The binder covers an exposed β-sheet face of a probable AsnC-family transcriptional regulator from the Terrabacteria group, together with the edge of that sheet, an adjoining helix and a partly helical stretch near the C-terminus.

Target sequence: MITAFVLIRPRGNRVQALGEAIAELPQVAEVYSVTGPYDLVALVRLKDVEELDDVVTQGILSLEGVERTETLLAFRAYPRRLLDQGFALGQG

The starting design is a 94-residue minibinder, with four helices and a short strand that pairs with the target's sheet.

Starting sequence: SREERIEREVQRRVEALARRFANGELSNEEFASEVIAVARELYSDPIQKAILLVEMADLAREAGNRRLARLFTQGKRQVFAEAGGGPKMVRDDQ

A model of the two together, with the target as the first chain:
Amino acid sequence: MITAFVLIRPRGNRVQALGEAIAELPQVAEVYSVTGPYDLVALVRLKDVEELDDVVTQGILSLEGVERTETLLAFRAYPRRLLDQGFALGQG
Amino acid sequence: SREERIEREVQRRVEALARRFANGELSNEEFASEVIAVARELYSDPIQKAILLVEMADLAREAGNRRLARLFTQGKRQVFAEAGGGPKMVRDDQ
């Protein structure tokens, strides 16, 4: 399972309507309204990276009122071995 | 660039916290709190803060530490709430 953030800039007063439409897409887990250069952020969960273009291009970009998107994949490289050891200790 | 320096410092700080956590020096709550504090201190962009916390939540979930994953997910939601918005829809987060 891969997680991506899709940043969306809506046209005009389309923020609420577009956020609702994006939230209906099956791969979209959460939609947030934010301040800044983009008004919406969609948290998207994918089975593999090949699905990303379908979700963004066929799902989000096809919706009425999308001016611009930017996609950020959430897979920064931290020292996974150390994190896995700590997580496996189950200190919670 | 400045952004690259910020990312390197975040990675350095998180790696140091991860070592302490792996050694049993930090509880789930302490580790999550310290990582969230790093995000708040070093990133000005709430989206960058949220990306870090989602990555940490996903790693915790993959390791079977559901409590830690929830702590990072709560931190992410709080970051977005502070940025002037909240979730319009929260679906299944498994």
């Amino acid at each position: 399972m891969i997680t991506a953030f899709v940043l969306i800039r809506p046209r005009g007063n389309r923020v609420q309507a577009l956020g609702e439409a994006i939230a209906e897409l099956p791969q979209v887990a959460e939609v947030y309204s934010v301040t800044g250069p983009y008004d919406l952020v969609a948290l998207v969960r994918l089975k593999d990276v090949e699905e990303l273009d379908d979700v963004v291009t066929q799902g989000i970009l096809s919706l009425e009122g999308v001016e611009r998107t930017e996609t950020l994949l959430a897979f920064r490289a931290y020292p996974r071995r150390l994190l896995d050891q700590g997580f496996a200790l189950g200190q919670g | 660039s400045r952004e690259e320096r910020i990312e390197r410092e975040v990675q350095r700080r998180v790696e140091a916290l991860a070592r302490r956590f792996a050694n049993g020096e930090l509880s789930n709550e302490e580790f999550a709190s310290e990582v969230i504090a790093v995000a708040r201190e070093l990133y000005s962009d709430p989206i960058q803060k949220a990306i870090l916390l989602v990555e940490m939540a996903d790693l915790a979930r993959e390791a079977g530490n559901r409590r830690l994953a929830r702590l990072f997910t709560q931190g992410k939601r709080q970051v977005f709430a502070e940025a002037g918005g909240g979730p319009k829809m929260v679906r299944d987060d498994q």

All structures and effects on binding described here are computed, and none has been tested by experiment. Each variant is compared with the parent sequence, meaning the best design up to that point.

## Variant 1: M89A

M89A, in the binder's strand, performs about as well in silico as the parent sequence. Methionine rests against target A23 and makes a backbone hydrogen bond with target V31, whereas alanine only grazes target A23, E30 and V31. The contacts do not explain why this loss costs so little. M89 stays.

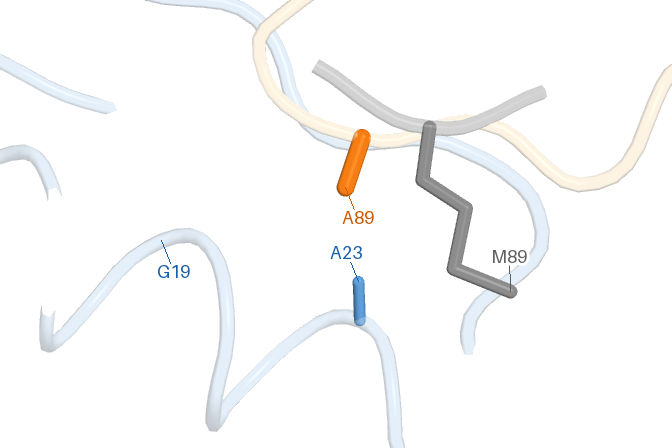
M89A beside target G19 and A23, with the old side chain in gray, the new one in orange and target residues in blue. These views use one predicted model apiece and draw its polar contacts as dashes; the discussion ignores those that don't recur across predictions.

## Variant 2: F80L

With F80L in helix 4, the binder outperforms the parent sequence in silico by a wide margin. Phenylalanine lies against target F5, Y32 and V34; leucine keeps Y32 and trades the other two for target L43. Binder M56, K76 and A83 gain contacts with target F87, L43 and V34, respectively, while binder D58 loses its hydrogen bond to target T3.

Leucine's smaller, nonplanar shape may let the helix settle better against the sheet. F80L is carried forward.

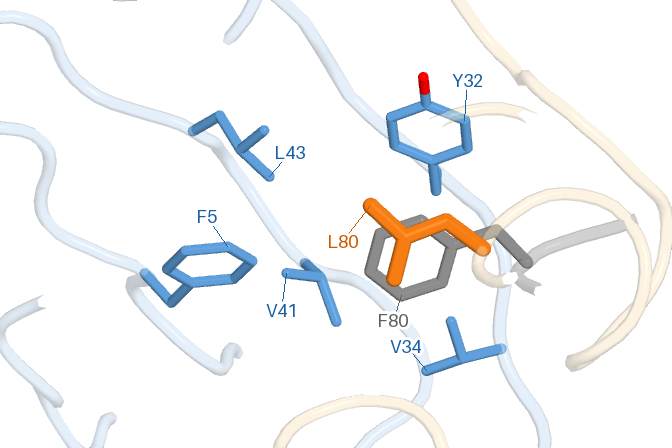
F80L among target F5, Y32, V34, V41 and L43.

## Variant 3: V90L

The strand change V90L underperforms in silico and is dropped. Valine sits against target E30, but leucine finds no stable partner. Hydrogen bonds from binder G85 and R91 to the backbone of target S33 and A23 also disappear, as does the contact between binder L80 and target L43. Losses on both sides of the change suggest that the longer side chain shifts the strand.

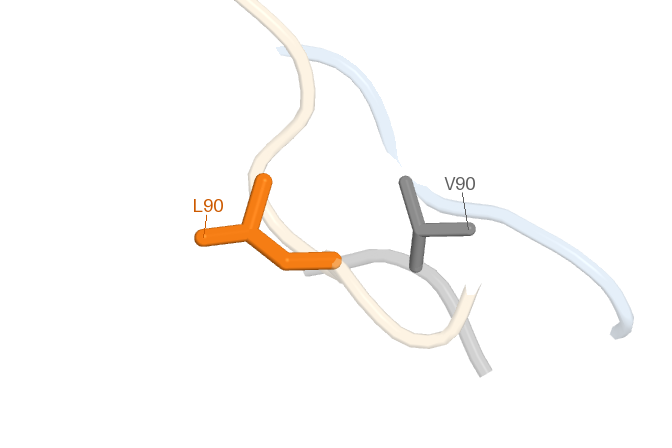
V90L, with the old binder laid onto the new pose and no target residue close enough to draw.

## Variant 4: R77M

R77M, in helix 4, greatly underperforms the parent sequence in silico. Arginine lightly touches target E30 and Y32, and methionine retains only a faint contact with Y32. Binder L80 loses target L43, although binder E55 gains a salt bridge with target R76. A positive charge near the acidic target E30 may matter more than the light contact suggests. R77 is retained.

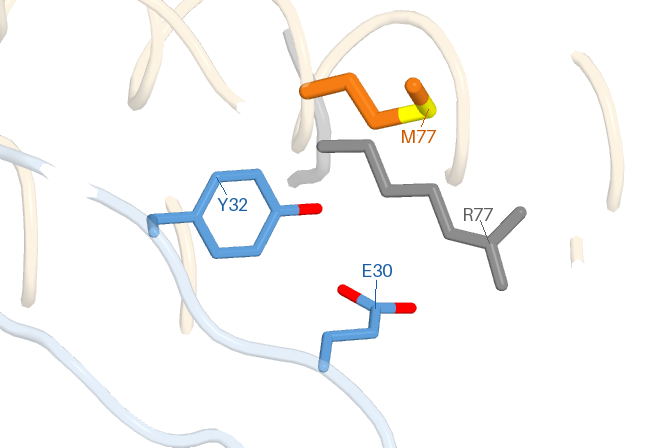
R77M next to target E30 and Y32.

## Variant 5: L80R

Placing a charge in helix 4 with L80R gives a variant that underperforms heavily in silico. Leucine nestles against target Y32 and L43, but the arginine variant cannot be placed reliably on the target, so its contacts are unknown. A likely difficulty is the cost of burying a long, charged side chain in a hydrophobic patch. The parent sequence keeps L80.

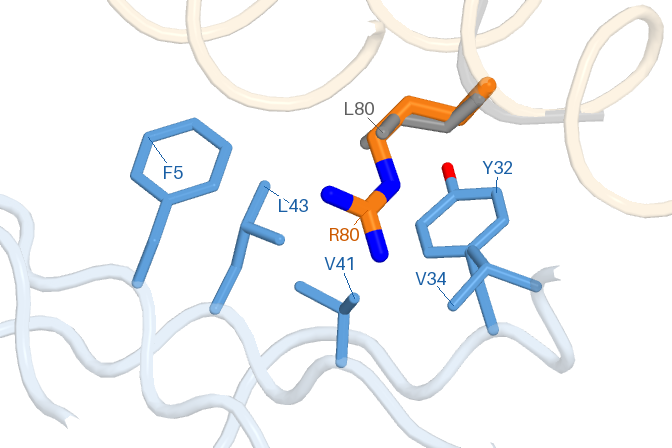
L80R laid onto the earlier design's pose, with target F5, Y32, V34, V41 and L43.

## Variant 6: P87V

In the binder's strand, P87V underperforms in silico. Proline leans on target Y32, while valine merely brushes target S33. Binder A83 loses its contact with target V34 and binder G85 its backbone hydrogen bond with target S33, though binder M89 picks up target E20. The proline ring probably both suits the aromatic surface and restrains the backbone leading out of helix 4. P87 stays.

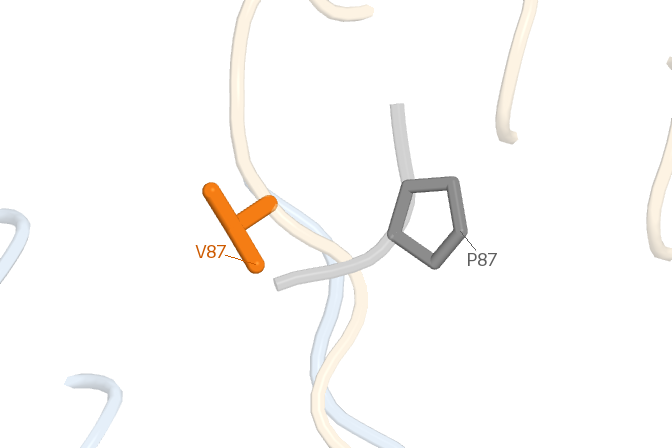
P87V, with the old binder superimposed on the new pose and no target residue near enough to show.

## Variant 7: G86N

G86N, near the start of the binder's strand, underperforms by a large margin in silico and is discarded. Both residues make a backbone hydrogen bond with target S33. Binder D58 and R91 even gain hydrogen bonds to target T3 and the backbone of target P26, while binder L80 parts from target L43. These contacts hardly account for so large a drop; glycine may allow a backbone shape or close approach that asparagine does not.

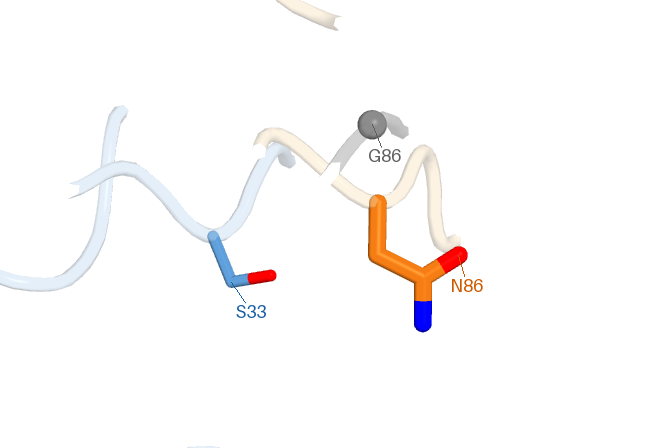
Binder G86N opposite target S33.

## Variant 8: L80I

The helix 4 variant L80I strongly underperforms the parent sequence in silico. Isoleucine holds target Y32 but loses target L43, and binder A83 comes away from target V34. New polar contacts from binder E55, D58 and K76 to target R76, T3 and Y32, respectively, do not compensate.

Leucine and isoleucine are the same size, but isoleucine branches nearer the backbone. Taken with phenylalanine and arginine, this suggests that the site selects for shape as well as hydrophobicity. Leucine, the only one of the four seen to contact target L43, remains.

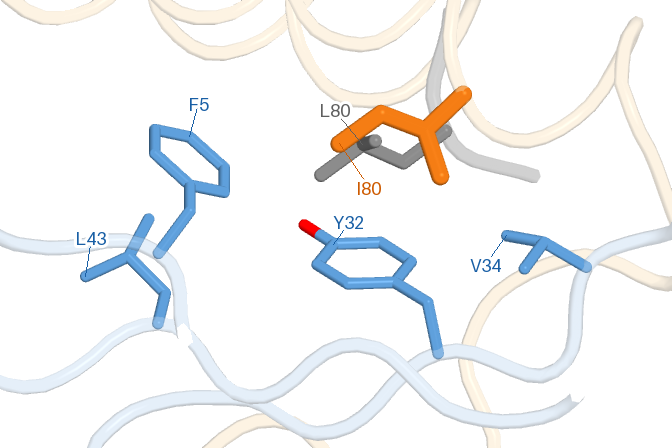
L80I with target F5, Y32, V34 and L43.

## Variant 9: E15T

E15T, in helix 1, underperforms in silico and is not kept. Glutamate and threonine both touch target P79, and the variant adds a contact from binder A22 to target Q85 and a salt bridge from binder E55 to target R76. The contacts leave the decline unexplained, though threonine's lower helix propensity may contribute.

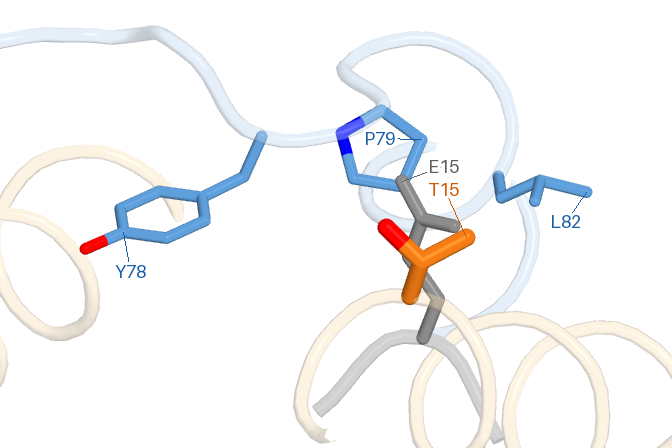
E15T near target Y78, P79 and L82.

## Variant 10: K88I

The strand variant K88I outperforms the parent sequence in silico. Lysine lies against target V31 and makes a backbone hydrogen bond with it. Isoleucine preserves both interactions and also meets G19 and E20 on the target helix beside the sheet.

A β-branched side chain favors an extended backbone, and this hydrophobic one plausibly fills the space between the target's helix and edge strand. K88I joins F80L in the parent sequence.

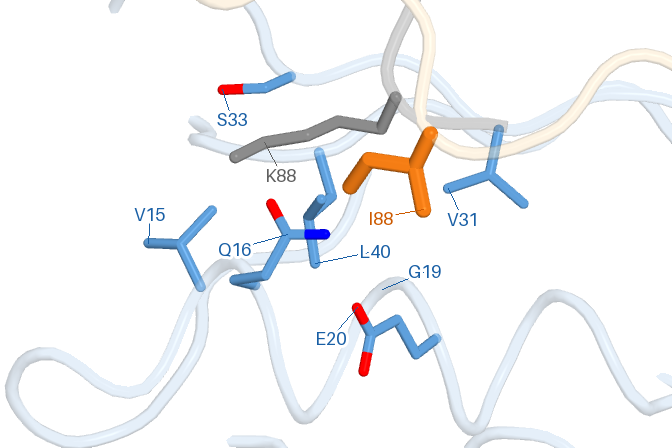
K88I among target V15, Q16, G19, E20, V31, S33 and L40.

## Variant 11: F21W

Enlarging a helix 1 aromatic with F21W leaves performance in silico about the same. Phenylalanine contacts target F87, whereas tryptophan contacts target G86, and binder F31 also loses target F87. The larger ring seems to rearrange the packing without improving it, so F21 stays.

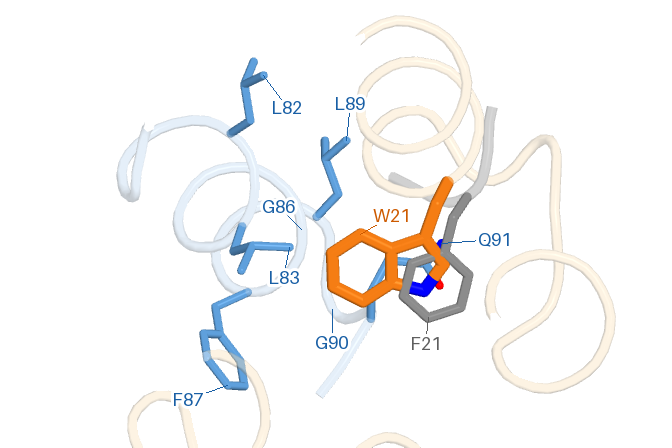
F21W with target L82, L83, G86, F87, L89, G90 and Q91.

## Variant 12: E7K

E7K reverses a charge early in helix 1 and comes out roughly level with the parent sequence in silico. Glutamate has no consistent target contact, and lysine only skims target Y78. The position is probably too peripheral for its charge to matter, and the change is not adopted.

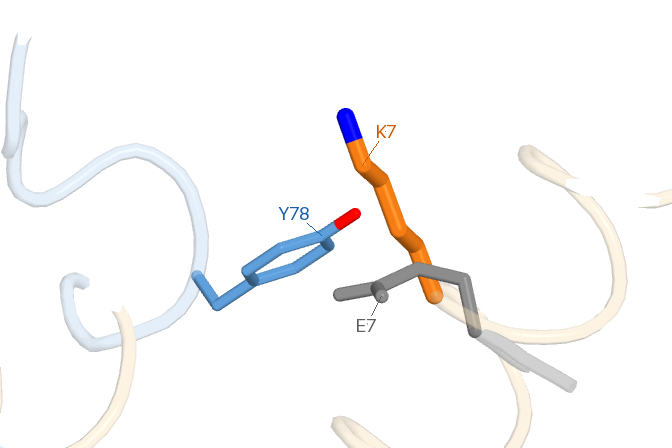
E7K near target Y78.

## Variant 13: A50V

In helix 3, A50V underperforms severely in silico. Alanine fits against target F5, but valine makes no lasting target contact. Binder I51 loses target L72 and A74, and binder V54 moves from target T3 to L43. Binder A18 and L59 gain contacts with target L83 and R80. The two extra methyl groups appear to push the helix out of a close fit with the sheet. A50 is retained.

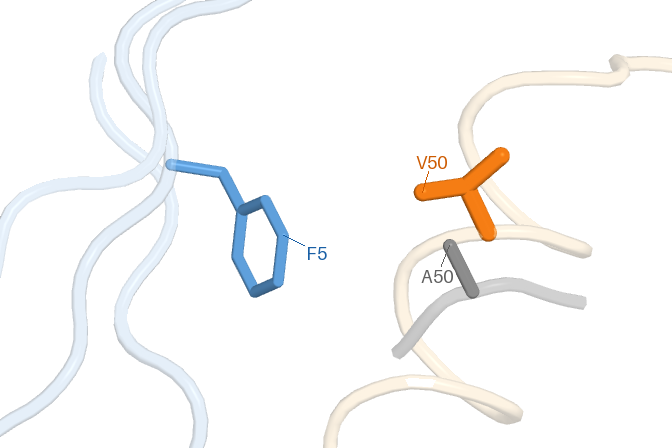
A50V beside target F5.

## Variant 14: V10F

V10F, in helix 1, makes no clear difference in silico. Valine scarcely reaches target Y78; phenylalanine packs against it, but binder V14 loses its own contact with that ring. One contact seems simply to replace another, and the parent sequence is unchanged.

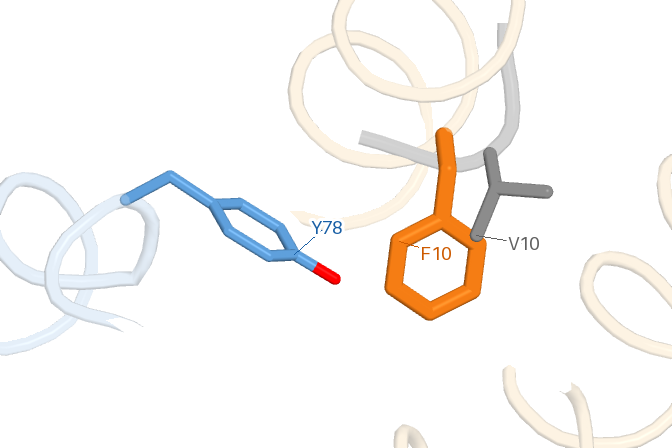
V10F next to target Y78.

## Variant 15: G85K

At the start of the binder's strand, G85K roughly matches the parent sequence in silico. Glycine and lysine each form a backbone hydrogen bond with target S33. The position apparently contributes through its backbone and has room for a side chain. The change is not carried forward.

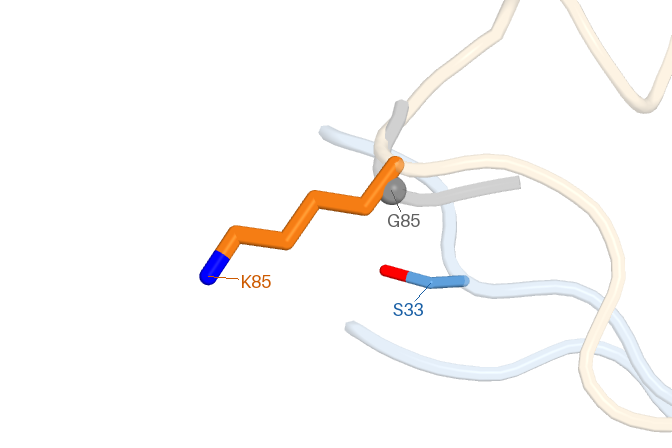
G85K opposite target S33.

## Variant 16: V10M

The helix 1 change V10M performs on a par with the parent sequence in silico. Valine's marginal contact with target Y78 gives way to no persistent contact for methionine. With valine, phenylalanine and methionine faring alike, this position seems to add little to predicted binding. V10 stays.

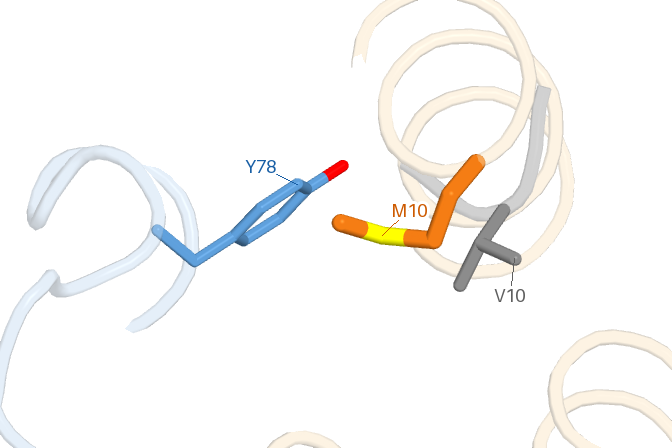
V10M near target Y78.

## The resulting design

The best design overall carries F80L and K88I. It far outperforms the starting design in silico, and its interface is predicted with confidence.

Final sequence: SREERIEREVQRRVEALARRFANGELSNEEFASEVIAVARELYSDPIQKAILLVEMADLAREAGNRRLARLFTQGKRQVLAEAGGGPIMVRDDQ

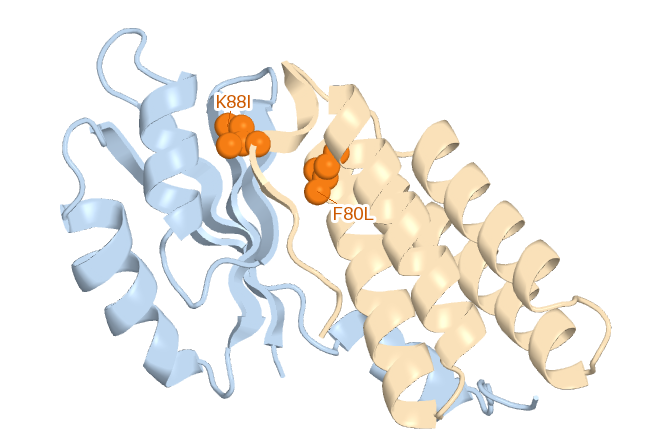
The whole final complex, with the target in pale blue, the binder in pale orange and the side chains that differ from the start as orange spheres.

## What the target wants from a binder

On the sheet face, the predictions favor closely fitted hydrophobic side chains. Binder I47, A50, I51 and V54 cover the patch around target F5, L7 and L72, and position 50, the only one of these varied, does much better with alanine than valine. At binder position 80, leucine against target Y32 and L43 is strongly preferred to phenylalanine, isoleucine or arginine.

Along the sheet edge, the models favor a strand hydrogen-bonded to the backbone of target A29, V31 and S33, with binder I88 reaching the neighboring target helix. Binder G86, P87 and V90 each do better than the replacement tried, whereas position 85 tolerates lysine and position 89 alanine.

Around this core, binder K76 and R77 form salt bridges with target E30 in the final model, and binder D58 and E62 pair with target R45 and R76. Of these, only R77 was varied, and the result supports keeping it basic. Binder Q11, V14 and L52 cover target Y78, and binder F21, F31 and L59 cover target F87, but larger residues at binder positions 10 and 21 bring no predicted gain.

The predictions therefore favor keeping binder A50, R77, L80, G86, P87, I88 and V90, and avoiding added bulk at position 50, charge or β-branching at position 80, and changes that loosen the paired strand.